The target is a DUF4410 domain-containing protein.

Target sequence: MRAAMLSAALLLSLAQTALATPALAAPVVAEIKVSVGPDLAKKADTIGTREFDLLATDLKRSIARKLPPRPGGGTLTLVIEDAKPNRPTAQQMSKTPGLSMESFGVGGARISGVYVAPGGARTPIDYSWYESDIRQARYGATWSDAETAFDKLAVRLSKDQFGPR

Starting minibinder sequence: QEELTVIFLSKKMTEQDYKIHRILVKHGFVVWFNPKGKDDDELEELLKQIYKIFEEDGGDDEDDEEFIRRLRRLLRRRR

A model of the two together, with the target as the first chain:
Amino acid sequence: MRAAMLSAALLLSLAQTALATPALAAPVVAEIKVSVGPDLAKKADTIGTREFDLLATDLKRSIARKLPPRPGGGTLTLVIEDAKPNRPTAQQMSKTPGLSMESFGVGGARISGVYVAPGGARTPIDYSWYESDIRQARYGATWSDAETAFDKLAVRLSKDQFGPR
Amino acid sequence: QEELTVIFLSKKMTEQDYKIHRILVKHGFVVWFNPKGKDDDELEELLKQIYKIFEEDGGDDEDDEEFIRRLRRLLRRRR
Repeated sequence: MRAAMLSAALLLSLAQTALATPALAAPVVAEIKVSVGPDLAKKADTIGTREFDLLATDLKRSIARKLPPRPGGGTLTLVIEDAKPNRPTAQQMSKTPGLSMESFGVGGARISGVYVAPGGARTPIDYSWYESDIRQARYGATWSDAETAFDKLAVRLSKDQFGPR
Repeated sequence: QEELTVIFLSKKMTEQDYKIHRILVKHGFVVWFNPKGKDDDELEELLKQIYKIFEEDGGDDEDDEEFIRRLRRLLRRRR
């Protein structure tokens, strides 16, 4: 009776945990893939193509800090659909009279993607965050607010919160 | 759609400046803030026109569509 009660309680606990599937569907990632989307890529003449590699690297790093790759996990594929800098890029300064290294603004990013679990279930991702108040903007570096958006997404994914925001 | 740019020249932002900035960002404008330049009379005059349109349209960030329409017209005319 004591061993049977422990076994039944354990099985019931595991079954109830399995029925609360959102935590089981999300958190384990074996691979993180990041690319720049077509709408952002079209801004190469204004932003500069070097910035795209930096942004993709930064997003991958931000995700990996919260979701370190682990064997047996799913595949997380992310696309940077948009990014806005806090400081003009070199390309922007060359094309827009009046911009300089002293110019600053608000930034942010939009990211789309999909998580594919090991069993093949697909969960879409669509997240954006943009600073709208210049008093709150982080403009110590070119992409400070975009990096904040990346960190916020990483926190969301680590909490199994994949839905569009 | 064409990205329109607005450059603010003042280091001292008023509450009106913050309202206008939030509206511009909401509507997809590229907005920069520069330290005030010595010889930028043309930009200062443009900013005065922007402020005037904002005041004439109610100075409200909740009903901003006419302000944005007039602003886009102003900026495209100057290009």

All structures and outcomes here are computed rather than measured, with each effect reflecting how a model rates the predicted interface.

Q: What do the binder swaps F8I, M13I and E44K do to the starting design?

A: Predicted binding is about the same, so the start remains the running best. Binder Ile13 rests against target Phe104, Ile134 and Arg135, where Met13 had no lasting contact, but this brings no net gain. Positions 8 and 44 stay off the interface.

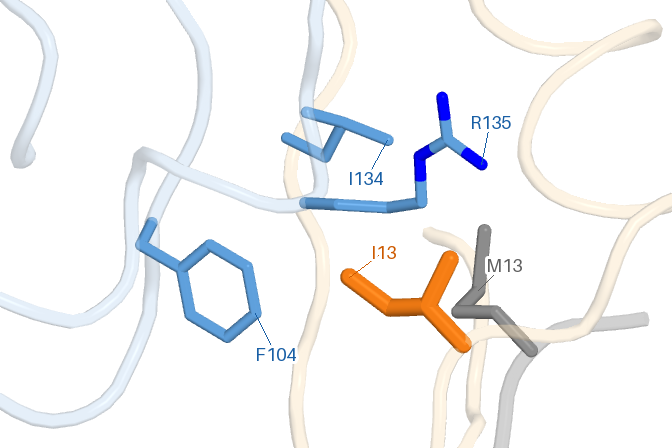
M13I, with the old side chain gray, the new one orange, and target Phe104, Ile134 and Arg135 blue. Dashes in these pictures mark polar contacts in a single prediction; the text counts only contacts that most of the models share.

Q: How does a variant with E15Q, R22L and P35N fare?

A: It is less likely to bind, by the model. Leu22 removes a positive binder charge near target Arg135, but Gln15 gives up the salt bridge to that same arginine. Binder Asn35 only grazes target Glu102, which Pro35 leaned on, and the binder shifts. These losses may outweigh the relief from repulsion.

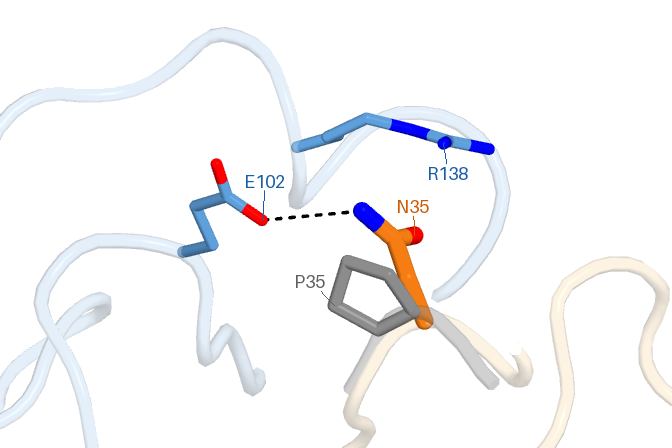
P35N beside target Glu102 and Arg138.

Q: What about Y18V, K36E and Y51K?

A: They are expected to make little difference. The smaller binder Val18 keeps target Arg135 but releases Ile134, which binder Met13 picks up, perhaps compensating. Binder Glu36 brushes target Glu102 as Pro35 loses it, and position 51 makes no stable contact.

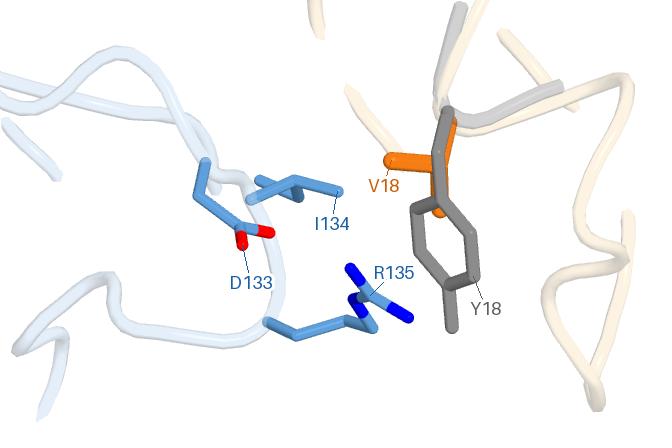
Y18V with target Asp133, Ile134 and Arg135.

Q: What follows from R22K, V25L and F33N?

A: Modelled binding holds level. Binder Leu25 still meets target Val106, and Lys22 skims target Ser132. Binder Asn33 retains the contacts with target Phe104 and Ile134, including the backbone hydrogen bond to Phe104, a bond that needs no aromatic ring.

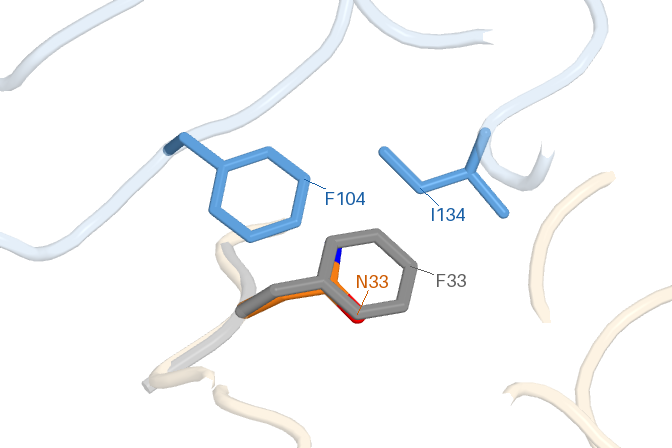
F33N with target Phe104 and Ile134.

Q: What happens when L9P accompanies Y18V?

A: Predicted binding is essentially unchanged. Binder Met13 again takes up target Ile134 as position 18 lets it go, while loop position 9 stays out of contact.

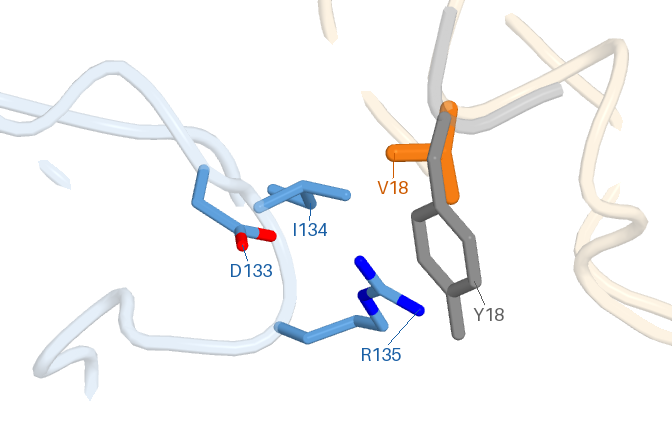
Y18V near target Asp133, Ile134 and Arg135.

Q: How do E3I and H21M affect the design?

A: They are predicted to impair binding severely. Uncharged Ile3 cannot keep the binder's salt bridge to target Lys43, and binder Met21 holds target Ile134 but loses Val106. Binder Phe33 and Pro35 also shed contacts, although others form elsewhere. Either swap could be responsible.

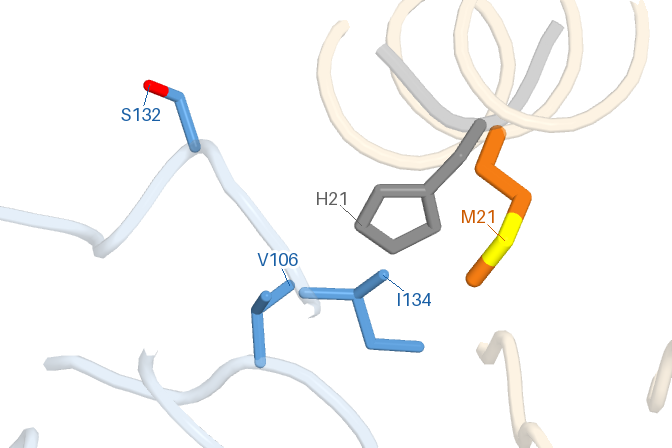
H21M among target Val106, Ser132 and Ile134.

Q: What comes of I7L and W32M?

A: The pair is expected to hurt a great deal. Binder Trp32 lay against target Arg87, Pro88, Leu99, Ser103 and Phe104. Met32 reaches much of that patch, but the binder moves and its Leu7 loses target Leu99. A flexible chain may be a poor substitute for a broad, rigid ring.

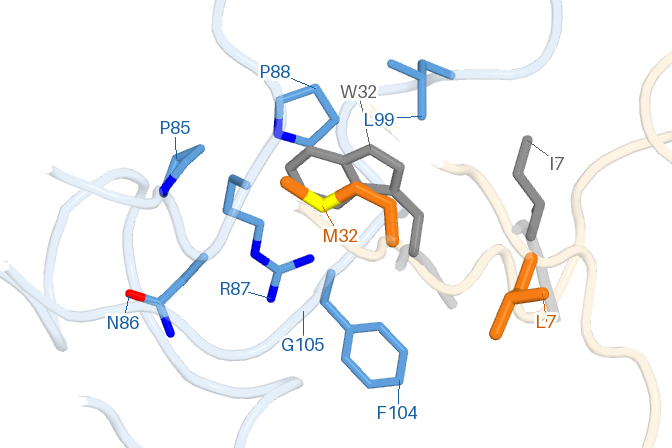
W32M and I7L with target residues including Arg87, Pro88, Leu99 and Phe104.

Q: And E15Q, H21Y and W32N together?

A: This variant is far less likely to bind, by the model, which cannot place it reliably on the target. New contacts are therefore unknown. Removing the binder's Trp32 ring and the charge that paired with target Arg135 are plausible causes.

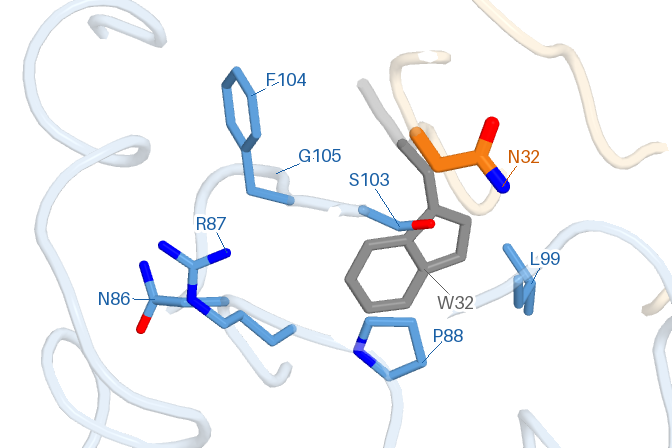
W32N with target residues including Pro88, Leu99 and Phe104.

Q: What is the effect of M13I with H21N?

A: They are predicted to improve binding, and this variant becomes the running best. Binder Ile13 adds nonpolar contact with target Phe104, Ile134 and Arg135, while Asn21 keeps target Ile134 and drops Val106. The added packing may help, but M13I also appeared in a neutral variant, so neither swap earns sole credit.

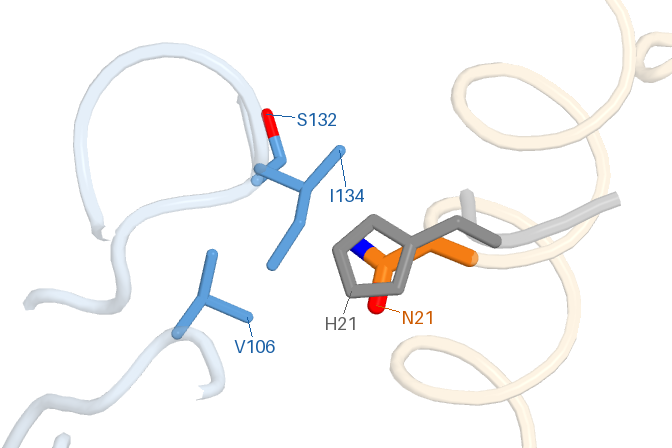
H21N among target Val106, Ser132 and Ile134.

Q: On this new background, what do I7F, W32Q and F33I do?

A: They are expected to hurt badly, and no trustworthy arrangement of the complex emerges. All three alter binder strand residues that lay against target Leu99 or Phe104. Replacing Trp32 is a common thread with two earlier large drops, though it never changes alone.

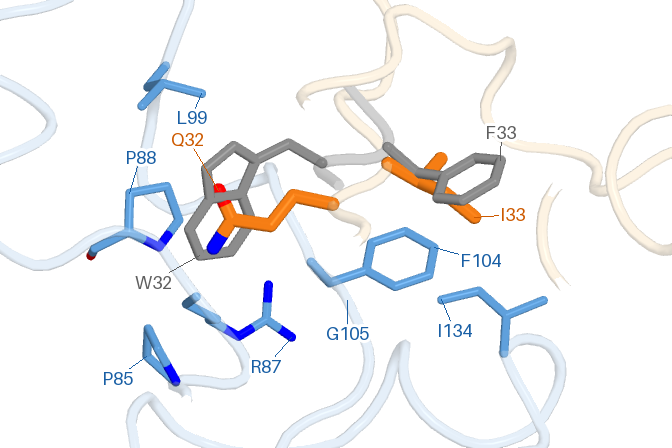
W32Q and F33I with target residues including Pro88, Leu99, Phe104 and Ile134.

Q: Where do E3F and N34I lead?

A: They are predicted to impair binding sharply. Binder Phe3 forfeits salt bridges to target Lys43 and Lys84. Binder Ile34 still touches target Ser103, but its side chain cannot make Asn34's hydrogen bonds to that serine and the target's Gly98 backbone. Both sites seem to call for polar partners.

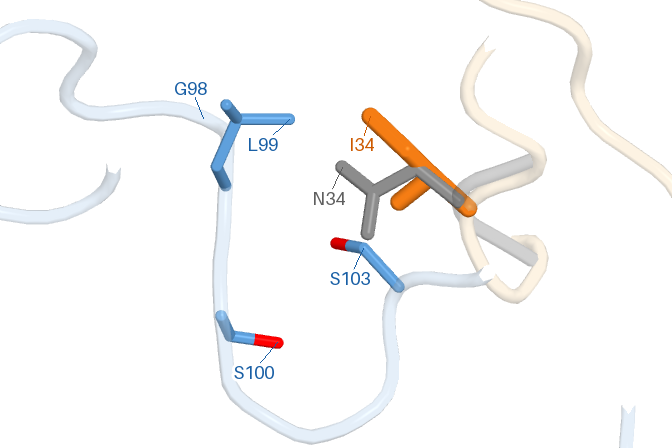
N34I beside target Gly98, Leu99, Ser100 and Ser103.

Q: How do E3R, I7F and K36A compare with the running best?

A: They are expected to hurt. Binder Arg3 puts positive charge beside target Lys43 and Lys84, probably turning attraction into repulsion. Ala36 loses the salt bridge that binder Lys36 makes to target Glu102 in the running best. Binder Phe7 keeps contact with target Leu99.

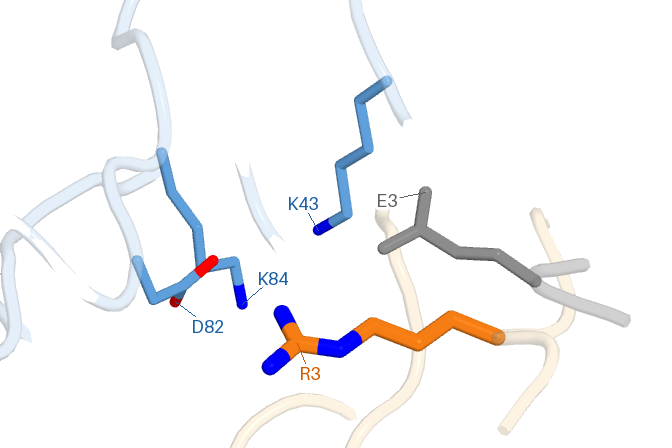
E3R near target Lys43, Asp82 and Lys84.

Q: What about Y18V, K36E and D40N?

A: This variant is more likely to bind, by the model, and all three swaps join the running best. Binder Val18 reaches target Ile134 as well as Asp133 and Arg135, and binder Trp32 regains target Ser103. Glu36 stays against target Glu102 without the salt bridge, and position 40 remains off the interface. Y18V appeared earlier in neutral variants, so any benefit may depend on its surroundings.

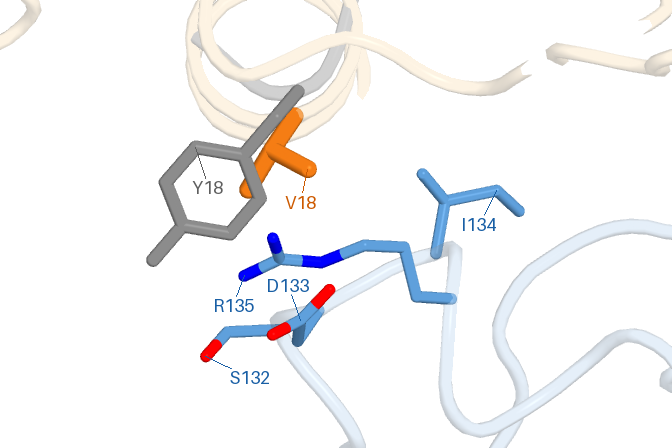
Y18V with target Ser132, Asp133, Ile134 and Arg135.

Q: What do Q16E and D57N change?

A: Predicted binding stays much the same. Neither binder position engages the target before or after, and the swaps are not carried forward.

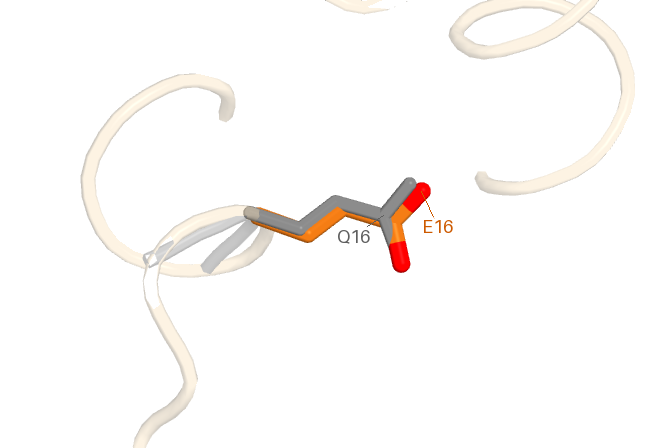
Q16E, with no target residue near enough to draw.

Q: How does the design respond to E3K, L9P and D60S?

A: These swaps are predicted to impair binding. Reversing the charge at binder position 3 breaks the salt bridge to target Lys43, a likely contributor. Positions 9 and 60 remain out of contact, although the binder's Lys11 loses a backbone hydrogen bond to target Arg138 and its Asn21 leaves target Ile134.

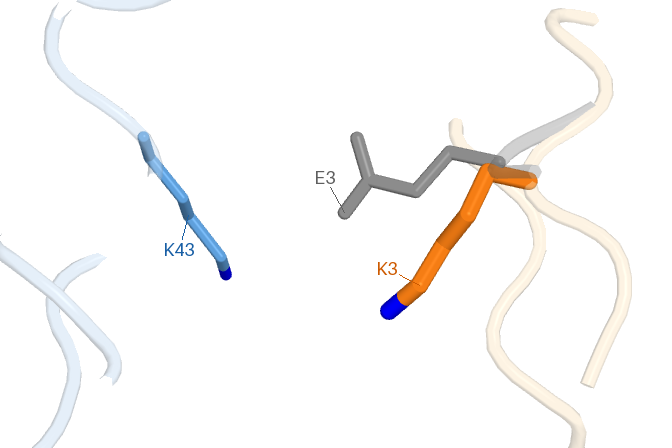
E3K with target Lys43.

Q: What results from F8I with Q16E?

A: The combination is expected to hurt. Neither binder position has a lasting target contact, and the small rearrangements elsewhere offer no clear explanation.

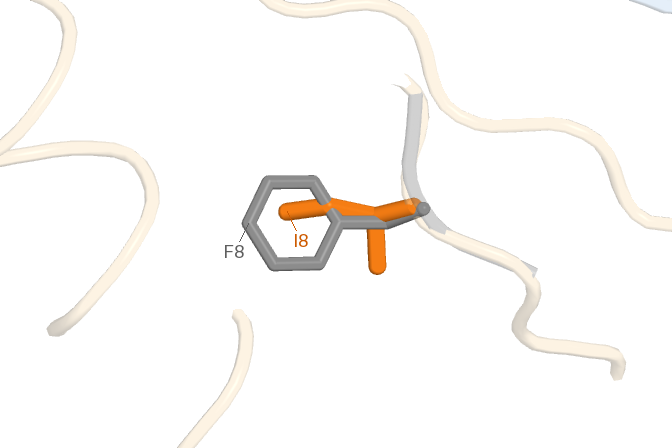
F8I, with no target residue within drawing distance.

Q: What happens with V30E, Y51K and D63N?

A: The variant is less likely to bind, by the model. None of these binder positions held the target before, and now Glu30 merely grazes target Gln92. Binder Lys11 and Asn21 lose their contacts with target Arg138 and Ile134, respectively. Glutamate favors strands less than valine does, so it may unsettle the strand carrying Trp32.

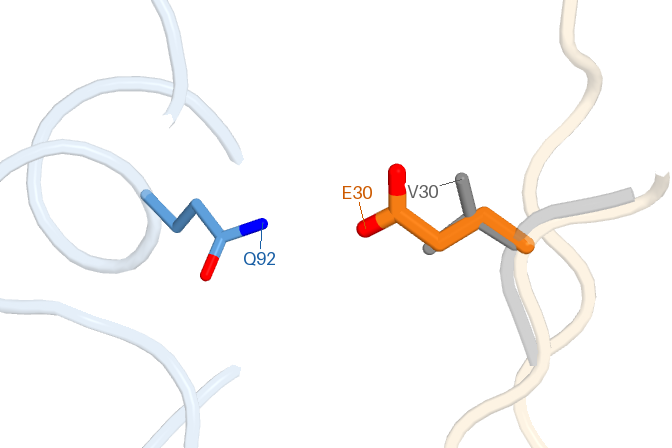
V30E beside target Gln92.

The overall best design carries M13I, Y18V, H21N, K36E and D40N. It is predicted to bind far better than the start, with a confidently modelled interface.

Final sequence: QEELTVIFLSKKITEQDVKINRILVKHGFVVWFNPEGKDNDELEELLKQIYKIFEEDGGDDEDDEEFIRRLRRLLRRRR

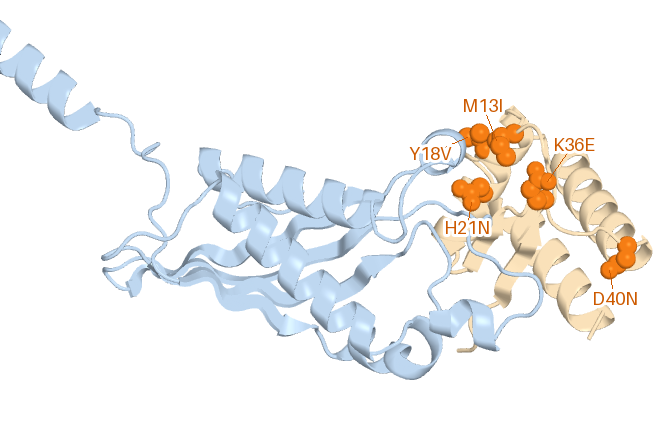
The final complex, with the target pale blue, the binder pale orange and side chains that differ from the start as orange spheres.

The predictions favor a binder strand laid against the target's loops. It carries a broad aromatic Trp32 against target Pro88, Leu99 and Phe104, with binder Ile7 also covering Leu99. Position 33 supplies a backbone hydrogen bond and appears to tolerate a smaller, polar side chain, while Asn34 hydrogen bonds to target Gly98 and Ser103. Acidic binder Glu3 and Glu15 pair with target Lys43 and Arg135. Around target Ile134 and Arg135, the favored binder combination is branched, nonpolar Ile13 and Val18 with a compact Asn21.

Because the swaps always come in groups, each position's role is an inference. The most consistent warnings are against replacing Trp32 and against removing or reversing the charge of Glu3, since every variant that does so is predicted to impair binding.